Tuning an antibody Fv against a Marinomonas protein

The target, a macrophage migration inhibitory factor family protein from Marinomonas, or possibly one domain of it: MFRIRVRGLPFEDLEFLSERLIRKLASLTDLPASLFTLEYEKSIYLSVAGASSGFPYFEISWLNSSPQLKPKIATSIEELVRTAVEPQQEIVVVFHDIDEQNYFKNGKHV

The starting Fv: VH: QVQLQESGPGLVAPSQSLSITCTVSGFSLRRYYMNWVRQPPGKGLEWLGMIALNDYTAYNSALKSRLSISKDNSKSQVFLKMNSLHTDDTARYYCARMGQHGMDYWGQGTTVTVSS VL: DIVLTQSPASLSASVGETVTITCRASGNIYNELAWYQQKQGKSPQLLVYYANDLADGVPSRFSGSGSGTQYSLKINSLQPDDFGSYYCQHYNTPPYTFGGGTKLEIK

Predicted complex (target, then binder):
């Protein structure tokens, strides 16, 4: 299981990048593409100066992660997303490691 | 229907600059990467550079100092400029559209001859 | 920069034969490899993307394979229309590069 939740990026841009993003990460991790889910989440950003356009924020939940691959995953996301955003735009990637004892599918351990 | 057409000067003298325009129709330049590729007579394909959705550009490392790619989304046009021409720059120049993978539509190309 | 080494540089074959063209990358390109066909006097046409996916309208006798640094294009049961030049190209991280090409000629 490799779940990617994305905020702060327009849907049309994420949709354009979606197949390439999933396939690149599947190739990088040597995992089947069927283990990957990509979710678009609409968000409203607020700051001390009022409303903000925000920034692309990628939240990855990864079952039995390989920590040594995280830098390559993060830079791969950066490279793809950079082609759709302003040159100075921050792009953030956060990893949540999932322990298999905390993961159930259809009420059962996988 | 997707169409791409290159328009260039034909014959150019050495040391001068080359300007080529790619005019596209049937898609938006805001939704696709655009690439420039050249082919010298009897030789293979050489990638020159690209312009992405947000005007991010990247260039062939050997040619980078002489190349500039830009676009005008409202006119559906992509521009290639190459400075300090040599006779070795004689080639057919293509523009090509790229979606998520590979260059799926190409122009017919325009031939540029660099000769004194 | 990633260098793509394509082989053979030229190949002669008969209609109905099966041929394989190889492309080796100087570093891992994570299956971000495309194959193009160029017929004499024409623009290149996309055959394969992501190492093994056929572009729209490409006959199933074409197939791509490989991963990491080693890739190939296989053409089963060659047809008269298949003769021309073939190029591999990576699109992993700019700068993109092409292989040197393979000229496929009728025997």
């Amino acid at each position: 299981m490799f779940r990617i939740r994305v905020r702060g990026l327009p849907f049309e841009d994420l949709e354009f990048l979606s197949e390439r993003l999933i396939r690149k990460l599947a190739s990088l991790t040597d995992l089947p593409a069927s283990l990957f889910t990509l979710e678009y989440e609409k968000s409203i950003y607020l700051s001390v100066a009022g409303a903000s356009s925000g920034f692309p924020y990628f939240e990855i939940s990864w079952l039995n992660s390989s920590p040594q691959l995280k830098p390559k995953i993060a830079t791969s996301i950066e490279e793809l997303v950079r082609t759709a955003v302003e040159p100075q735009q921050e792009i953030v990637v956060v990893f949540h490691d999932i322990d298999e004892q905390n993961y159930f599918k259809n009420g059962k351990h996988v | 229907q997707v169409q791409l057409q290159e328009s260039g000067p034909g014959l150019v003298a050495p040391s001068q600059s080359l300007s080529i325009t790619c005019t596209v129709s049937g898609f938006s330049l805001r939704r696709y990467y655009m690439n420039w590729v050249r082919q010298p007579p009897g030789k293979g394909l050489e990638w020159l550079g690209m312009i992405a959705l947000n005007d991010y550009t990247a260039y062939n490392s050997a040619l980078k100092s002489r190349l500039s790619i830009s676009k005008d989304n409202s006119k559906s046009q992509v521009f290639l400029k190459m400075n300090s021409l040599h006779t070795d720059d004689t080639a057919r120049y293509y523009c090509a559209r790229m979606g998520q993978h590979g260059m799926d539509y190409w122009g017919q190309g325009t031939t540029v001859t660099v000769s004194s | 920069d990633i260098v793509l080494t394509q082989s053979p540089a030229s190949l002669s074959a008969s209609v109905g034969e099966t041929v394989t063209i190889t492309c080796r990358a100087s570093g891992n390109i994570y299956n971000e490899l495309a194959w193009y066909q160029q017929k004499q006097g024409k623009s290149p046409q996309l055959l394969v993307y992501y190492a093994n996916d056929l572009a729209d309208g490409v006959p199933s006798r074409f197939s791509g394979s490989g991963s990491g640094t080693q890739y190939s294009l296989k053409i089963n049961s060659l047809q008269p229309d298949d003769f021309g030049s073939y190029y591999c190209q990576h699109y992993n991280t700019p700068p993109y590069t092409f292989g040197g090409g393979t000229k496929l000629e009728i025997k």

The site is mostly helical. One stretch carries the acidic E12, D13 and E19, the hydrophobic F16 and the basic R20, R23 and K24. Another runs from K72 through E79 and T83 into a loop at V85 to P87. Binder residues are marked VH or VL and numbered sequentially along each chain; unmarked residues belong to the target.

All structures and outcomes here are computed, and none has been measured. Each variant is built on and compared with the working design, the best so far, which is initially the starting Fv.

The first substitution, VH G99->L in CDR-H3, is predicted to diminish binding severely. The glycine only grazes F16, and with leucine no reliable complex can be modelled. A bulky hydrophobic side chain may fit poorly here, even beside an aromatic target residue.

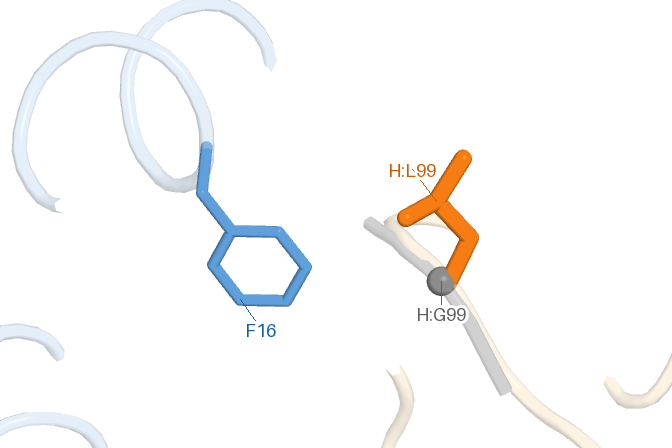
VH G99->L near target F16, with the old side chain gray, the new one orange and target residues blue. The close-ups each come from a single predicted structure, whose polar contacts are dashed; only those that persist from model to model count as bonds in the text.

With VH Y33->I/VH A52->L/VL D53->F, predicted binding is far weaker. Originally, VH Y33 lies against F16 and hydrogen-bonds to T83, VH A52 touches T83, and VL D53 forms a salt bridge with R23. The hydrophobic replacements can make neither polar contact, but the variant has no dependable pose and the blame cannot be divided.

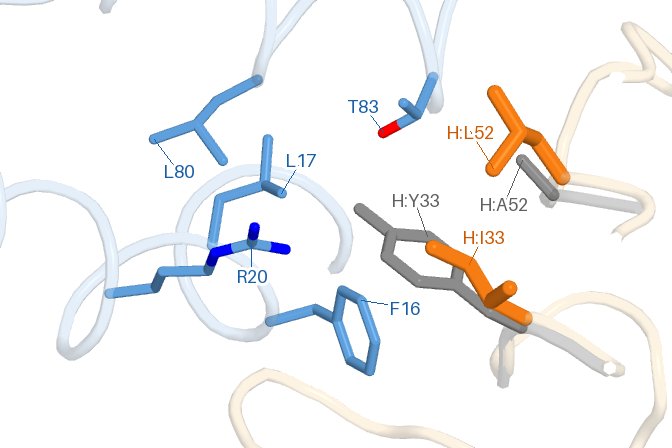
VH Y33->I/VH A52->L, overlaid on the earlier pose, with target F16, R20 and T83.

VL Y50->P/VL Y91->R/VL Y96->L is predicted to be highly damaging. VL Y50 rests on R23 and bonds to its backbone, VL Y91 bonds to R20 through its own backbone, and VL Y96 brushes R20. The new binding mode is unresolved. Losing three rings and adding positive charge beside target arginines could both contribute.

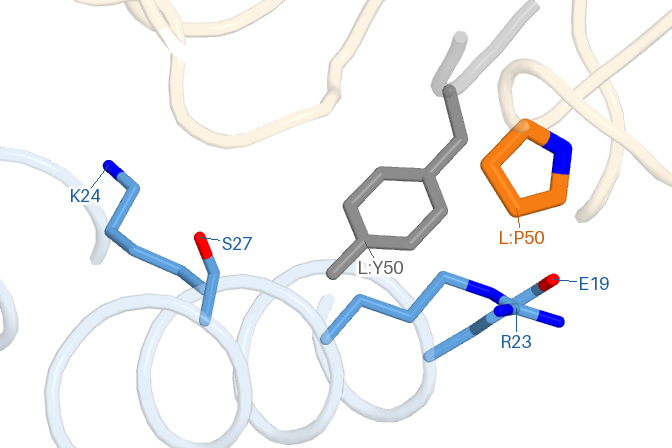
VL Y50->P with target E19, R23, K24 and S27.

Computed binding holds about level for VH A52->T/VH N54->Y/VL Y91->M. In CDR-H2, the threonine adds a hydrogen bond to the T83 backbone, while the tyrosine keeps the contacts with A84 and V85 and reaches D13 and E86. The methionine preserves the backbone bond to R20. Other hydrogen bonds appear, but VL E32 loses its salt bridge with R20, so gains and losses may cancel. The working design is unchanged.

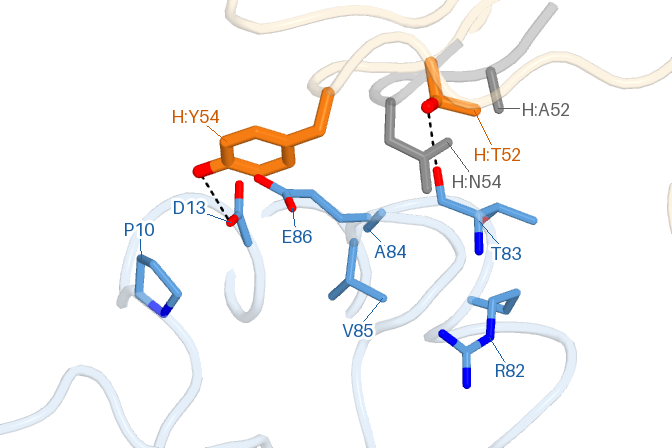
VH A52->T/VH N54->Y with target D13 and T83 to E86.

VH R31->Y, in CDR-H1, is predicted to be tolerated. A salt bridge with D13 gives way to ring packing against E12, apparently an even trade. The arginine stays.

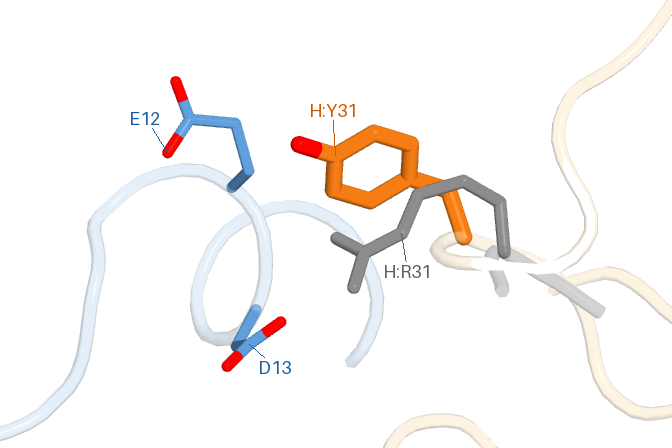
VH R31->Y beside target E12 and D13.

Computed binding goes down sharply with VH Y33->K. The CDR-H1 tyrosine supplies a flat surface for F16 and a hydrogen bond for T83, whereas lysine yields no trustworthy pose. A flexible, charged chain is probably a poor replacement in this partly hydrophobic spot.

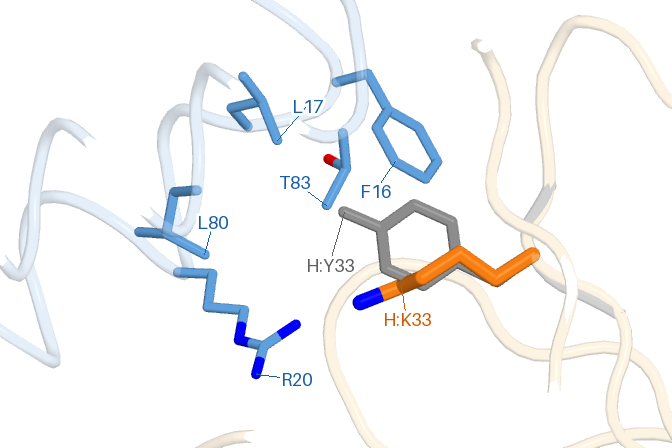
VH Y33->K, overlaid on the earlier pose, with target F16, L17, R20, L80 and T83.

VL T93->E, in CDR-L3, leaves predicted binding much the same. Threonine hydrogen-bonds to E79; glutamate gains a salt bridge with K72 but sits against the similarly charged E79. Attraction and repulsion may offset each other, and the substitution is not kept.

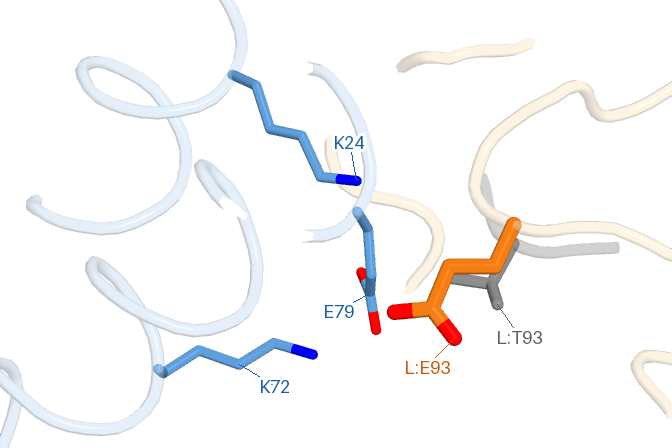
VL T93->E with target K24, K72 and E79.

At the next position, VL P94->F is predicted to boost binding. Proline has no lasting contact with the target, while phenylalanine packs against T83, and VL Y96 gains a hydrogen bond to R20. The ring probably helps by covering surface that was unused. This variant becomes the working design.

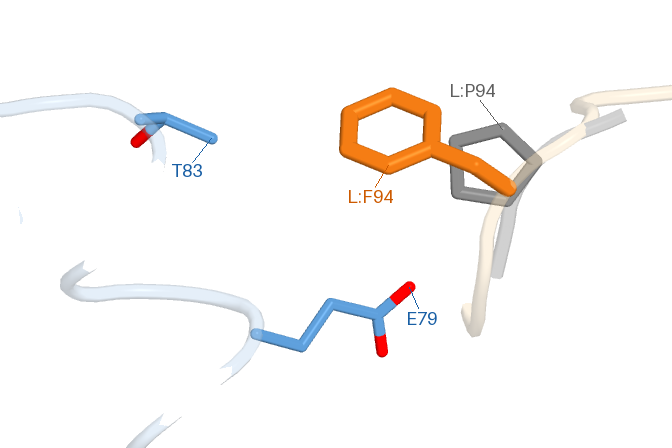
VL P94->F near target E79 and T83.

VH N54->Y now returns alone, and predicted binding is stronger. Asparagine touches A84 and V85 and, in this background, bonds to the backbone of R82 and V85. Tyrosine gives up those bonds but spreads across D13, A84, V85 and E86, hydrogen-bonding to D13. The wider contact seems to outweigh the losses, which include the VL Y96 bond to R20. The substitution is carried forward. Its earlier, neutral showing came with two companions and without VL F94, so a combination can be a poor guide to its parts.

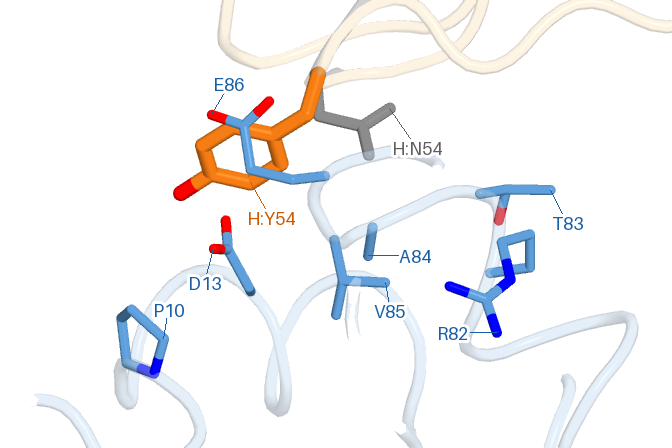
VH N54->Y with target D13 and R82 to E86.

For VH H101->K, in CDR-H3, computed binding hardly moves. Histidine only skims E19, and lysine makes no steady contact despite its complementary charge. A VH R30 salt bridge with D13 and a VH Q100 bond to the R20 backbone disappear without evident cost. Histidine is retained.

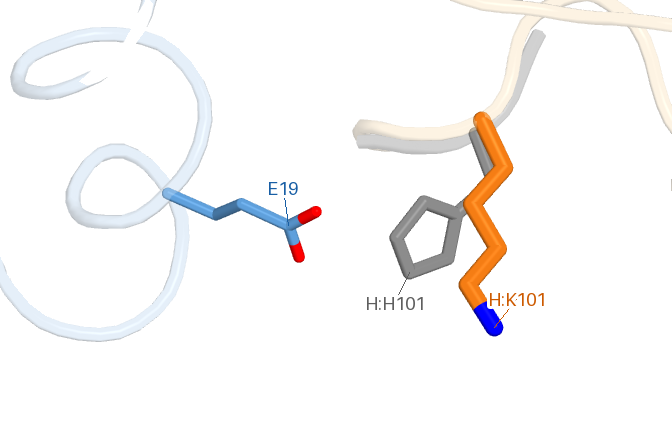
VH H101->K near target E19.

VH Y54->R is predicted to diminish binding. Arginine forms a salt bridge with D13, bonds to the A84 backbone and still touches A84, V85 and E86. However, the packing on D13 is lost, and VH D55 ends up near the like-charged E86. The ring's fit appears to be worth more than the charge pair, and tyrosine remains.

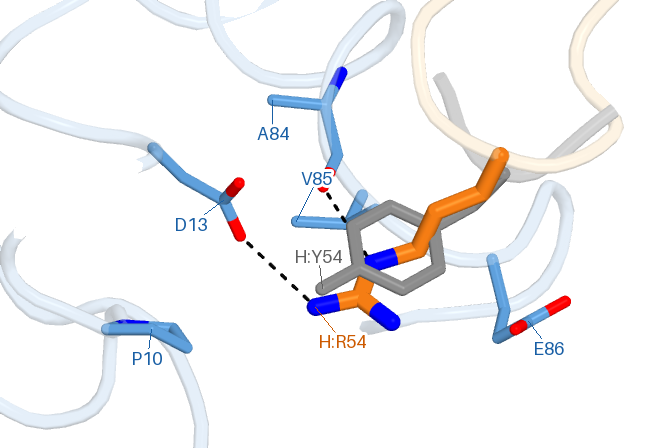
VH Y54->R with target D13, A84, V85 and E86.

Computed binding goes up with VH M34->V/VH G99->D/VL N92->D. In CDR-L3, VL D92 keeps the backbone bond to K24 and adds a salt bridge with it. VH D99 packs on F16 where glycine scarcely reached, while VH position 34 has no steady target contact before or after. Nearby, VH Q100 trades its E19 contacts and its bond to the R20 backbone for packing on R20, and VL Y30 and VL E32 gain packing on K24 and R20, respectively.

All three substitutions enter the working design, and none can be credited alone. VH position 99 evidently can hold a side chain, so leucine's trouble may lie in its greater bulk or its hydrophobicity.

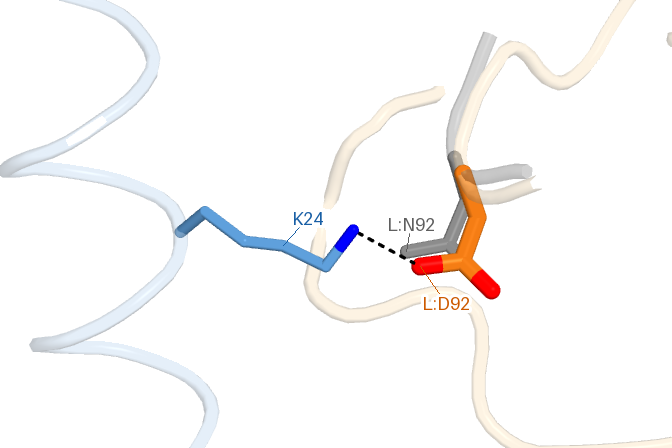
VL N92->D beside target K24.

Predicted binding is weaker with VL F94->Y. In the working design, phenylalanine packs on E79 and T83 and bonds to E79 through its backbone. Tyrosine keeps only the T83 contact, and new packing of VH Y56 on T83 does not compensate. The added hydroxyl may nudge the ring out of place, so phenylalanine stays.

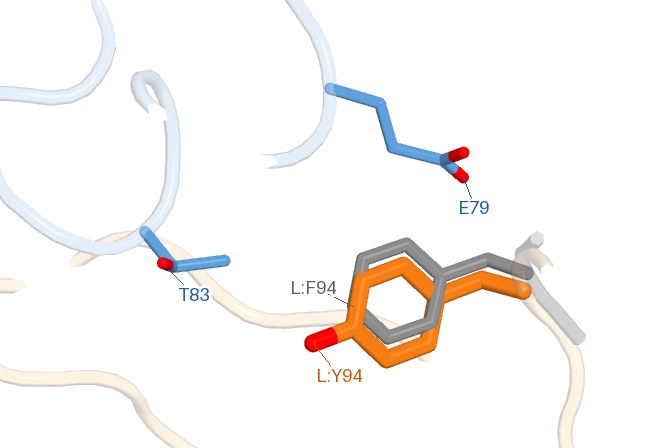
VL F94->Y with target E79 and T83.

VL N31->H, in CDR-L1, is predicted to be neutral and is set aside. Both residues merely brush S27, which suggests a peripheral position.

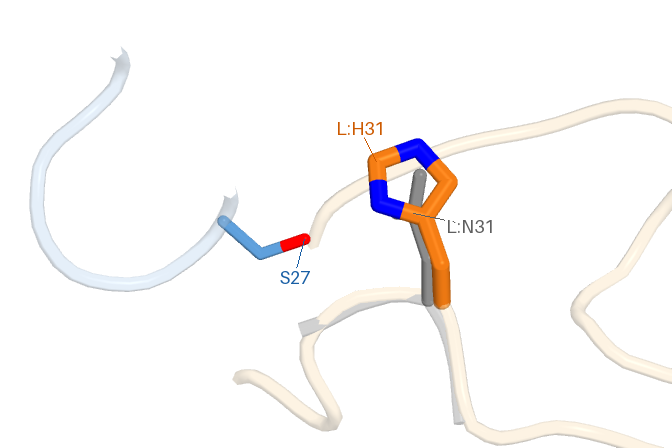
VL N31->H near target S27.

VH Y33->T is predicted to be damaging. The short threonine hardly reaches F16 and loses both the packing and the hydrogen bond to T83. VH H101 gains packing on R20 as VL E32 loses it. Together with the lysine result, this suggests that the position needs tyrosine's reach and shape, so tyrosine is kept.

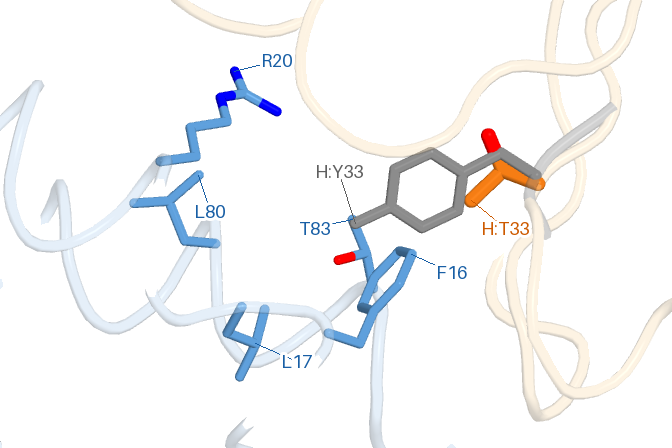
VH Y33->T with target F16, L17, R20, L80 and T83.

Computed binding is essentially unchanged by VH A52->G. Removing the methyl group loosens the contact with T83, but VH M50 and VH Y56 now pack there and may make up for it. VH R31 also loses a bond to the E12 backbone. The working design keeps alanine.

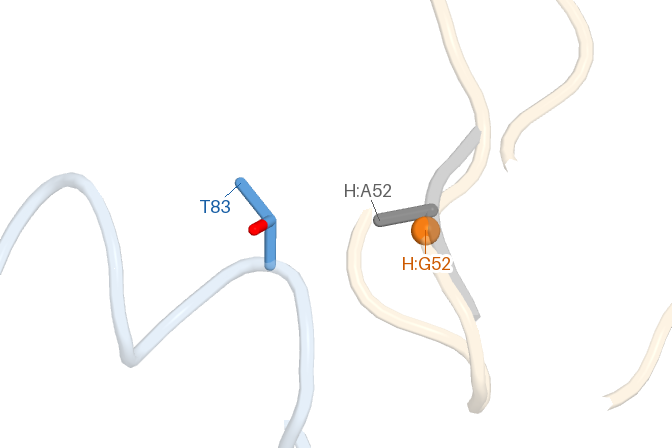
VH A52->G beside target T83.

VL N52->S, in CDR-L2, is predicted to make little difference and is not adopted. Neither side chain has a persistent contact with the target.

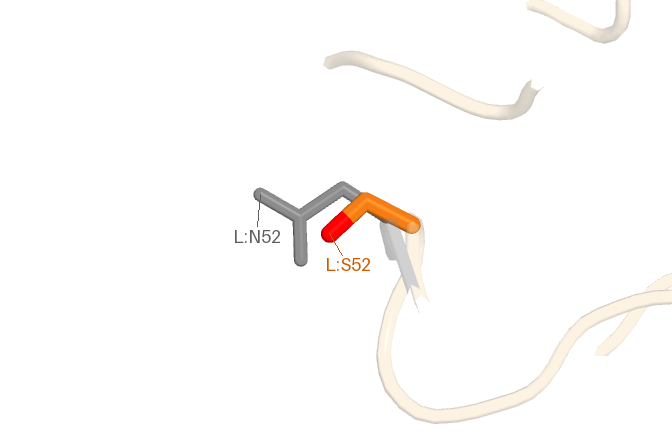
VL N52->S, with no target residue close enough to be drawn.

The best design overall carries VH M34->V/VH N54->Y/VH G99->D/VL N92->D/VL P94->F. Its predicted binding is far stronger than that of the starting Fv, and its interface is modelled with confidence.

The final Fv: VH: QVQLQESGPGLVAPSQSLSITCTVSGFSLRRYYVNWVRQPPGKGLEWLGMIALYDYTAYNSALKSRLSISKDNSKSQVFLKMNSLHTDDTARYYCARMDQHGMDYWGQGTTVTVSS VL: DIVLTQSPASLSASVGETVTITCRASGNIYNELAWYQQKQGKSPQLLVYYANDLADGVPSRFSGSGSGTQYSLKINSLQPDDFGSYYCQHYDTFPYTFGGGTKLEIK

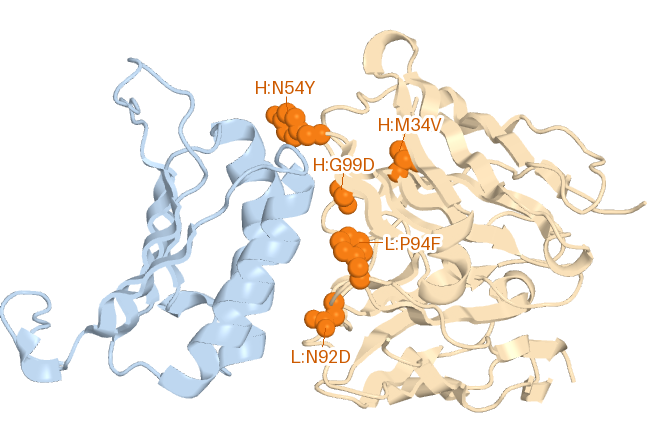
The whole final complex, with the target pale blue, the binder pale orange and side chains that differ from the start as orange spheres.

Against this target, the predictions favor three well-placed rings: tyrosine at VH 33 across F16 and T83, tyrosine at VH 54 between D13 and the segment from A84 to E86, and phenylalanine at VL 94 against E79 and T83. VH L53 and VH Q100 add packing around F16, although neither was varied. The basic stripe of R20, R23 and K24 is met by acidic VL E32, VL D53 and VL D92, with VL Y30 and VL Y50 packing alongside. That pairing makes chemical sense, but no single substitution tests it.

The predictions leave some freedom at VH 31, VH 52, VH 101, VL 31, VL 52 and VL 93. They argue against lysine or threonine at VH 33, leucine at VH 99, arginine in place of VH Y54 and even an extra hydroxyl on VL F94. Replacing several contact residues with very different chemistry at once is also disfavored. A new salt bridge alone is not enough when it costs packing or brings like charges together.